Biochemist: The target is a LAGLIDADG homing endonuclease domain-containing protein from Sulfurihydrogenibium.

Target sequence: MEEKQALLFYTAGLFDSGGKISFRKDQRSKTSIYLHITLKAKSQDALKPIKETFGGSLRKNRKKVYLTLTHKKARDFLKTIKDYTVSSREEIENALKLFEVKFSNQFEKERRKKVLKDVVKEFKNTKVKHGRSSVRKFVEG

Starting nanobody, numbered sequentially: QVQLQESGGGLVQPGGSLRLSCAASGSISSVPILGWYRQPPGKQREWVATITSHGRTTYADSVKGRFAISRDNAKNTVYLQMNDLKPEDTAVYYCNAFQYGKDSWGQGTQVTVSS

Backbone model:
């Protein structure tokens, strides 16, 4: 097996077993979200080849090591491993579709931006006691 | 997809050296996997070397210690330094980029090692 293929099957297997995809609020924009992914493993050695290939930030707690990729790096990672996954393909495809709508289609981007702005404004006008943002639910829903 | 063009092949005597270059049409800094492959006469294409975007290199056993892959992101170029060349290294050498789940290949450059 070619070294490249071995790395990709390993990475995809690790992603299938415990990888996570989320979209998170961009601190610099009230109406923007960004793609965020994590991989977890028991040791840094398990994630080091992946970090050396795709970049990202390593974080460790007592039991696990995590590799985090965001924004374009996360999109590029998902595009690269998609066809090597067994169980995650549909989730990856849906995440890539949402990413492309958010960042590639200027007309749709401006329309979505206006809708999100209107929802945030109405939420602020009616919210008195709750701290939870409805922007995340709208984008996720 | 990045377009790739190899150069630097030629005729060289056993024990000699060559440096292959692979010029890319766009930025290679974010290309996760770059590599060199070769196709010996009458044989299938075989993997030679790989370099990742953050500098991890790996080599086929037949070339370890003799060949070195490198990348220059500023010049959008991948190199293969080939030392102590042997007749069995005779092949068409191909540059490869793997990005977004897809391979891009150059046209190839001929390396011939003969006395």
């Amino acid at each position: 097996m070619e070294e490249k293929q071995a790395l990709l099957f390993y990475t995809a297997g690790l992603f299938d077993s415990g990888g996570k995809i989320s979209f998170r609020k961009d601190q610099r924009s009230k109406t923007s979200i960004y793609l965020h992914i994590t991989l977890k493993a028991k040791s840094q050695d398990a994630l080091k080849p992946i970090k050396e290939t795709f970049g990202g930030s390593l974080r460790k707690n007592r039991k696990k090591v995590y590799l985090t990729l965001t924004h374009k790096k996360a999109r590029d990672f998902l595009k690269t491993i998609k066809d090597y996954t067994v169980s995650s393909r549909e989730e990856i495809e849906n995440a890539l579709k949402l990413f492309e709508v958010k960042f590639s289609n200027q007309f749709e981007k401006e329309r979505r931006k206006k809708v999100l702005k209107d929802v945030v404004k109405e939420f602020k006008n009616t919210k008195v006691k709750h701290g939870r943002s409805s922007v995340r639910k709208f984008v996720e829903g | 997809q990045v377009q790739l063009q190899e150069s630097g092949g030629g005729l060289v005597q056993p024990g000699g050296s060559l440096r292959l270059s692979c010029a890319a049409s766009g930025s290679i800094s974010s290309v996760p996997i770059l590599g060199w492959y070769r196709q010996p006469p009458g044989k299938q294409r075989e993997w030679v070397a790989t370099i990742t975007s953050h500098g991890r290199t790996t080599y086929a056993d037949s070339v370890k210690g003799r060949f070195a892959i490198s990348r220059d992101n500023a010049k959008n170029t991948v190199y293969l330094q080939m030392n102590d060349l042997k007749p069995e290294d005779t092949a068409v050498y191909y540059c490869n980029a793997f990005q977004y789940g897809k391979d891009s290949w150059g046209q190839g450059t001929q390396v011939t090692v003969s006395s």

Structural biologist: All structures and binding effects here are computed predictions, not laboratory measurements.

Biochemist: What does asparagine in place of the binder's Thr58, in CDR2, do?

Structural biologist: Predicted affinity is essentially unchanged. Either small polar side chain rests against the target's Glu3. The starting design remains the parent, the design each trial builds on.

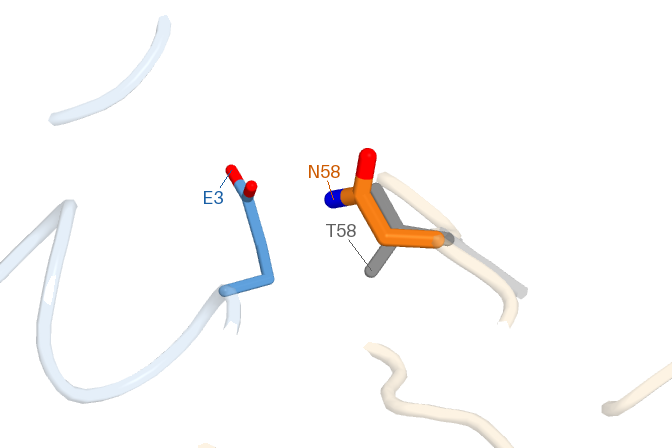
Asparagine replacing Thr58 near Glu3, with the old side chain gray, the new orange and target residues blue. Dashes in these pictures mark polar contacts in a single prediction; only those that persist from model to model count as bonds in the text.

Biochemist: And tryptophan in place of Ile33 in CDR1, with proline in place of Phe98 in CDR3?

Structural biologist: Predicted affinity is far lower, and no reliable complex emerges. Ile33 lay against the target's Lys4 and Thr53, and Phe98 against Lys4, Leu8, Thr80 and Tyr84. Tryptophan may crowd this patch, or proline may distort the loop.

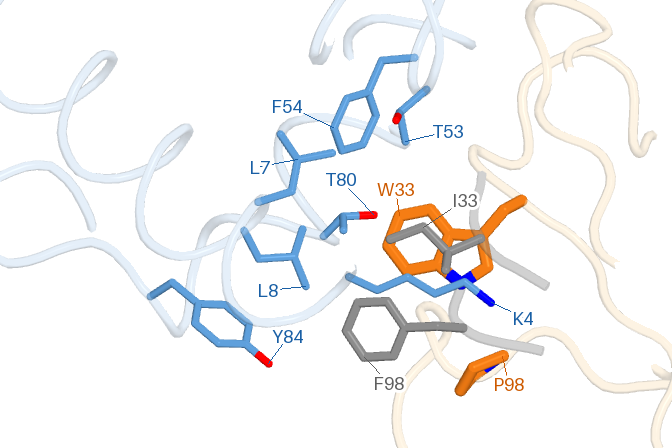
Tryptophan at 33 and proline at 98, with target Lys4, Leu8, Thr53 and Tyr84.

Biochemist: Tyrosine in place of His54 in CDR2, with aspartate in place of Tyr100 in CDR3?

Structural biologist: Predicted affinity is much higher. Tyr54 keeps histidine's backbone hydrogen bond to the target's Glu52, adds packing against Thr53 and Phe54, and hydrogen-bonds to Lys73. Asp100 gives up a backbone hydrogen bond to target Thr80 but forms a salt bridge with Lys79, despite Asp76's like charge nearby. Either could drive the gain, and both enter the parent.

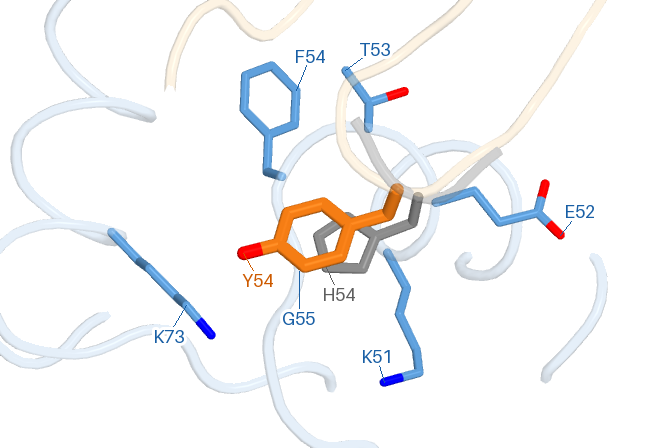
Tyrosine replacing His54, with target Glu52, Thr53, Phe54 and Lys73.

Biochemist: Serine in place of Thr58, with tyrosine back in place of Asp100?

Structural biologist: Predicted affinity is lower. Serine still meets the target's Glu3, while tyrosine lies against Asp76 and Lys79 without the salt bridge. That suggests the charge helps, though serine may share responsibility.

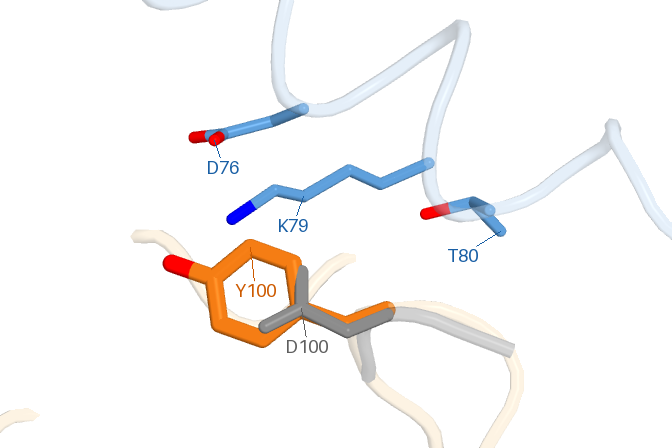
Tyrosine replacing Asp100, with target Asp76, Lys79 and Thr80.

Biochemist: Leucine in place of Ser53 in CDR2, and threonine in place of Phe98?

Structural biologist: The pair gives lower predicted affinity. Leucine loses serine's hydrogen bond to the backbone of target Thr53. Threonine hydrogen-bonds to target Lys4 but leaves Leu8, Thr80 and Tyr84, which the ring covered. Either loss could matter.

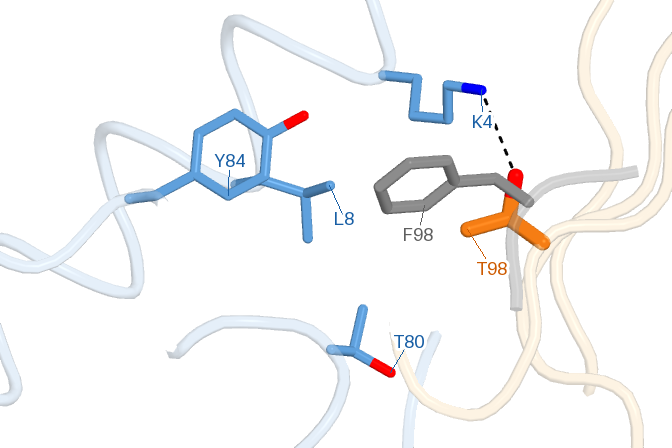
Threonine replacing Phe98, with target Lys4, Leu8, Thr80 and Tyr84.

Biochemist: What about glycine in place of Ser53?

Structural biologist: Predicted affinity is higher, so Gly53 joins the parent. It loses that same hydrogen bond and only grazes the target's Glu52 and Thr53, so contacts don't explain the gain. Perhaps its flexible backbone lets the loop settle better.

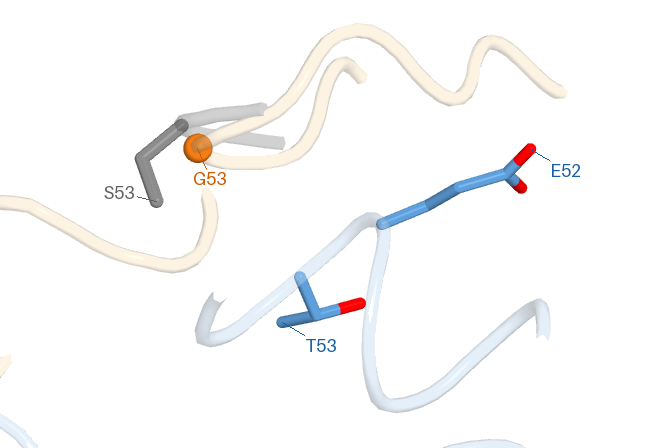
Glycine replacing Ser53, with target Glu52 and Thr53.

Biochemist: Serine in place of Pro32 in CDR1, with methionine in place of Gly53?

Structural biologist: Here predicted affinity is lower. Proline sat against the target's Phe54, which serine merely brushes, and methionine adds no firm contact. The binder's Ile33 and Phe98 also lose touch with target Leu8 and Tyr84, respectively.

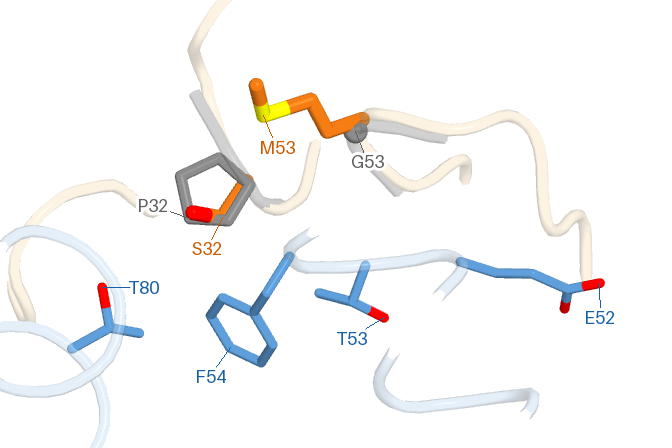
Serine at 32 and methionine at 53, with target Glu52, Thr53, Phe54 and Thr80.

Biochemist: And serine in place of Pro32 alone?

Structural biologist: Predicted affinity is far lower. Serine makes no lasting contact, and the binder's Val31 meets target Phe54 and Asp76 instead. Proline probably supplies both a nonpolar surface and loop rigidity. Why the loss is milder alongside methionine is unclear.

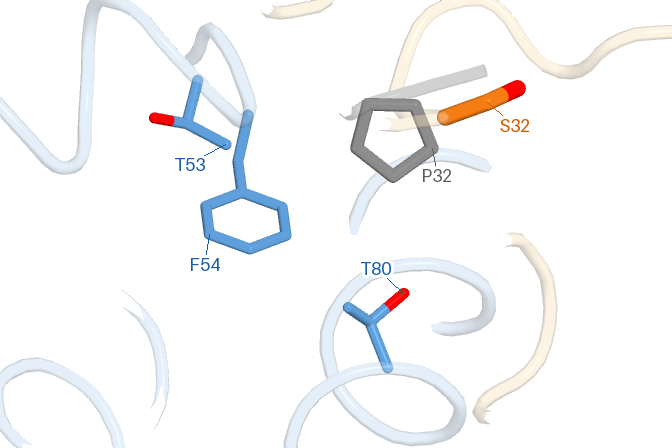
Serine replacing Pro32, with target Thr53, Phe54 and Thr80.

Biochemist: Aspartate in place of Ile33, and alanine in place of Asp100?

Structural biologist: Predicted affinity is much lower, with no dependable docking arrangement. Isoleucine's contacts with target Lys4, Leu8 and Thr53 probably suit a nonpolar group better than a charge, and alanine cannot form the salt bridge to Lys79. Their effects can't be separated.

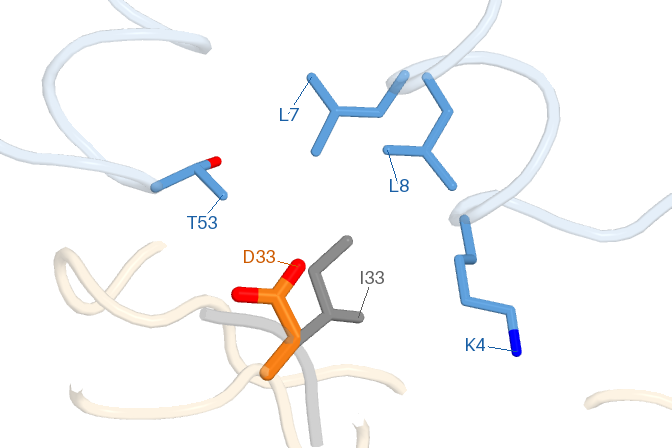
Aspartate replacing Ile33, overlaid on the parent's pose, with target Lys4, Leu7, Leu8 and Thr53.

Biochemist: Serine in place of Phe98?

Structural biologist: This leaves predicted affinity lower. Serine hydrogen-bonds to the target's Lys4 but abandons Leu8, Thr80 and Tyr84, much as threonine does. A polar bond apparently cannot make up for the ring's broad packing.

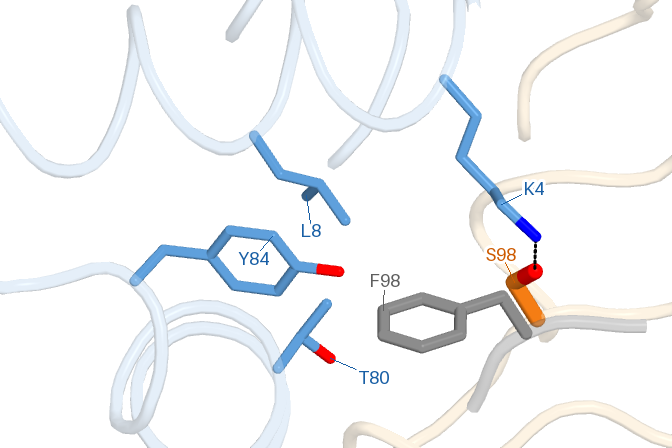
Serine replacing Phe98, with target Lys4, Leu8, Thr80 and Tyr84.

Biochemist: Aspartate in place of Tyr54, with asparagine in place of Asp100?

Structural biologist: Predicted affinity is far lower, and the binder's placement becomes uncertain. Aspartate would remove the ring spanning target Glu52 through Gly55 and put a negative charge near Glu52. Asparagine lacks the charge that paired with Lys79. Both may contribute.

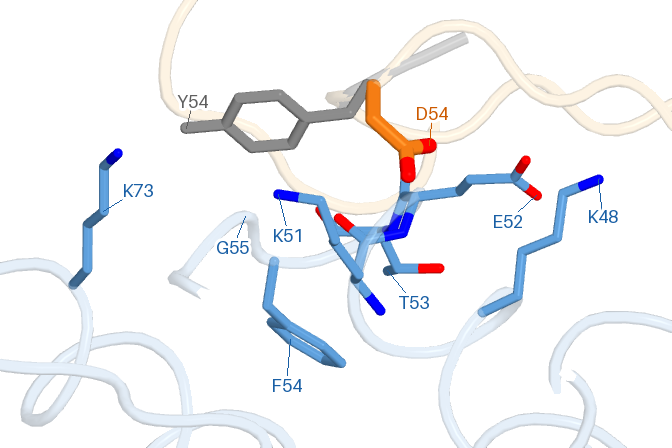
Aspartate replacing Tyr54, overlaid on the parent's pose, with target Glu52, Thr53, Phe54 and Lys73.

Biochemist: Valine in place of Gly101, in CDR3?

Structural biologist: The result is much lower predicted affinity. Glycine skims the target's Lys79 and Thr80, and valine adds only a glancing touch on Asp83. Elsewhere, binder Ile33 leaves target Thr53, Trp47 leaves Glu2, and Arg56 loses its salt bridge to Glu3, suggesting the whole binder shifts.

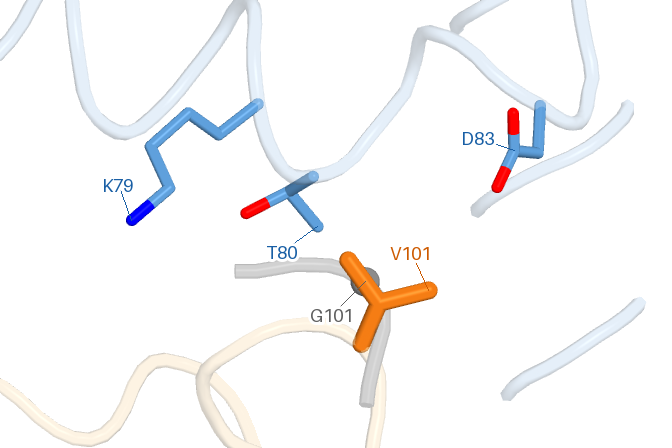
Valine replacing Gly101, with target Lys79, Thr80 and Asp83.

Biochemist: And leucine in place of Gly101?

Structural biologist: Again, predicted affinity is far lower. Leucine does settle against the target's Thr80 and Asp83, but the same contacts elsewhere disappear. The local packing seems to cost the wider fit.

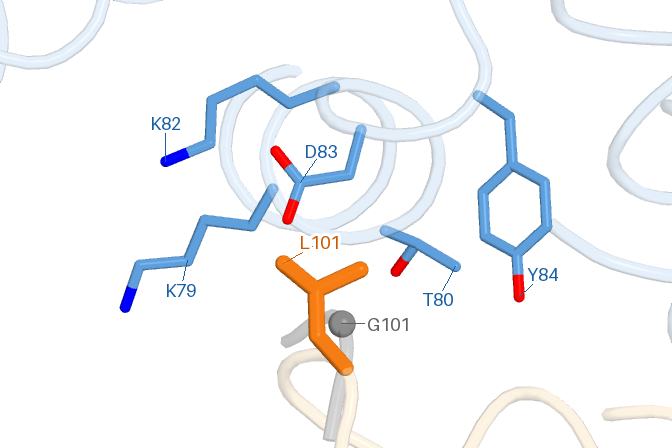
Leucine replacing Gly101, with target Lys79, Thr80, Asp83 and Tyr84.

Biochemist: Histidine in place of Gly55 and glycine in place of Thr58, both in CDR2?

Structural biologist: Predicted affinity is higher, and both are carried into the parent. Position 55 hardly reaches the target's Glu52 either way. Gly58 largely releases target Glu3, which the binder's Thr50 now meets, while binder Asn96 loses its hydrogen bond to Lys4 and Phe98 leaves Tyr84. These contacts don't clearly explain the gain, and neither substitution can be credited alone.

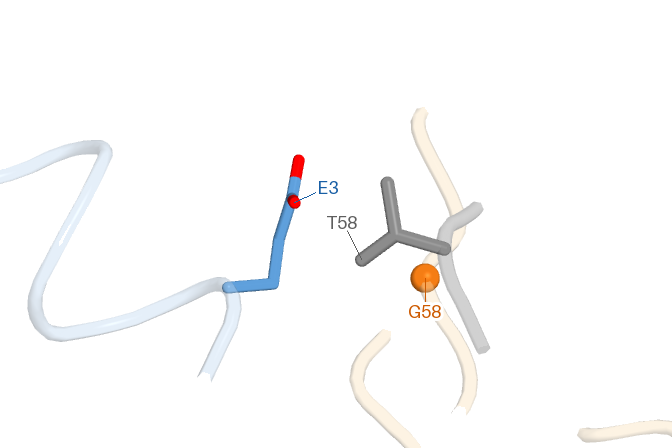
Glycine replacing Thr58, with target Glu3.

Biochemist: Threonine in place of Gly101?

Structural biologist: Predicted affinity is lower. In this parent, glycine makes a backbone-to-backbone hydrogen bond with the target's Lys79. Threonine trades it for contact with Thr80 and Asp83, and binder Ile33 again leaves target Thr53. As with valine and leucine, a side chain seems to hinder close approach.

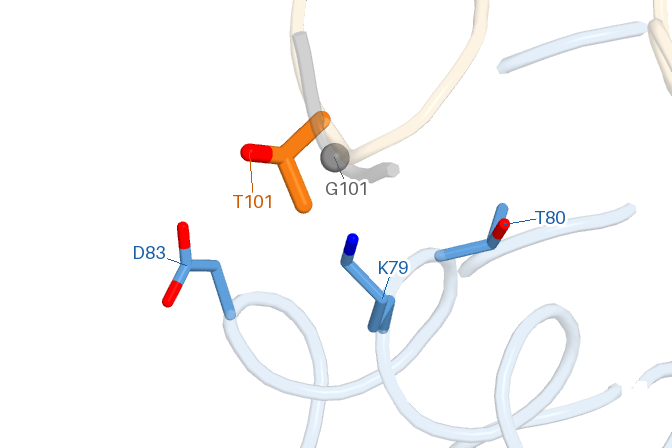
Threonine replacing Gly101, with target Lys79, Thr80 and Asp83.

Biochemist: Proline in place of both Arg56 and Gly58, in CDR2?

Structural biologist: Predicted affinity is far lower, without a credible bound arrangement. Arg56 formed salt bridges with the target's Glu3 and Glu52 and lay against Pro49. Proline has no charge to offer, and either proline could also distort the backbone.

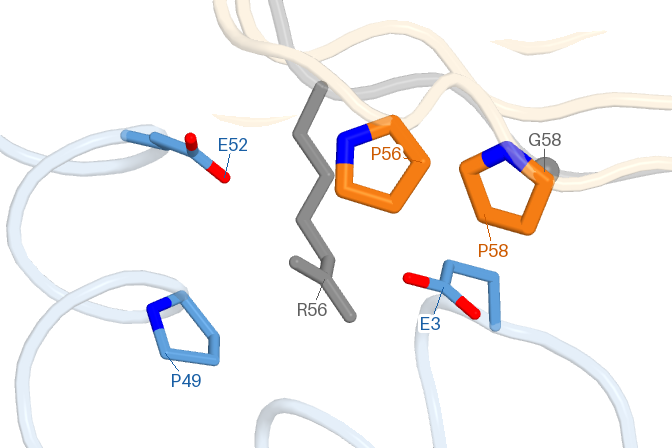
Prolines at 56 and 58, overlaid on the parent's pose, with target Glu3, Pro49 and Glu52.

Biochemist: Which design is best overall?

Structural biologist: The one carrying Gly53, Tyr54, His55, Gly58 and Asp100. Its interface is confidently modelled, and its predicted affinity is far higher than the starting design's.

Final sequence: QVQLQESGGGLVQPGGSLRLSCAASGSISSVPILGWYRQPPGKQREWVATITGYHRTGYADSVKGRFAISRDNAKNTVYLQMNDLKPEDTAVYYCNAFQDGKDSWGQGTQVTVSS

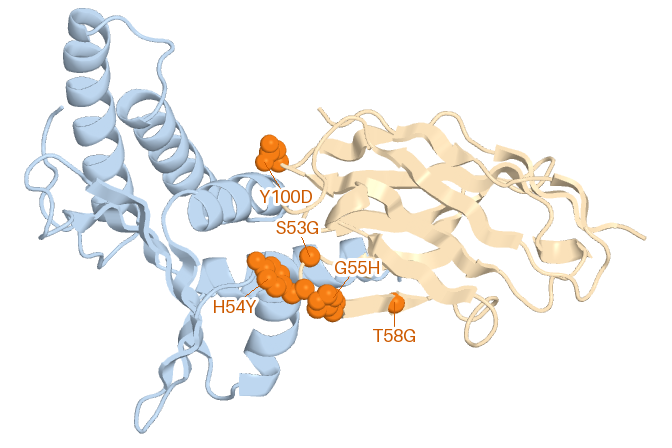
The final complex, target pale blue and binder pale orange, with side chains that differ from the start as orange spheres.

Biochemist: What does this target want from a binder?

Structural biologist: The predictions favor nonpolar packing on its helices: binder Pro32 against target Phe54, Ile33 against Lys4, Leu8 and Thr53, and an aromatic ring at 98 against Lys4, Leu8 and Thr80. They also favor Tyr54 reaching target Lys73, and complementary charges, with binder Arg56 pairing with Glu3 and Glu52, and Asp100 beside Lys79. The evidence for positions 33, 54, 56 and 100 comes only from paired substitutions.

In the modelled complex, binder Tyr37 and Trp47 also hold target Glu2, and Asp103 pairs with Lys4, though no trial varies them. Glycine is favored at binder positions 53 and 101. The predictions argue against serine at 32, small polar residues at 98, and side chains at 101 that gain local contact while disturbing the rest of the interface.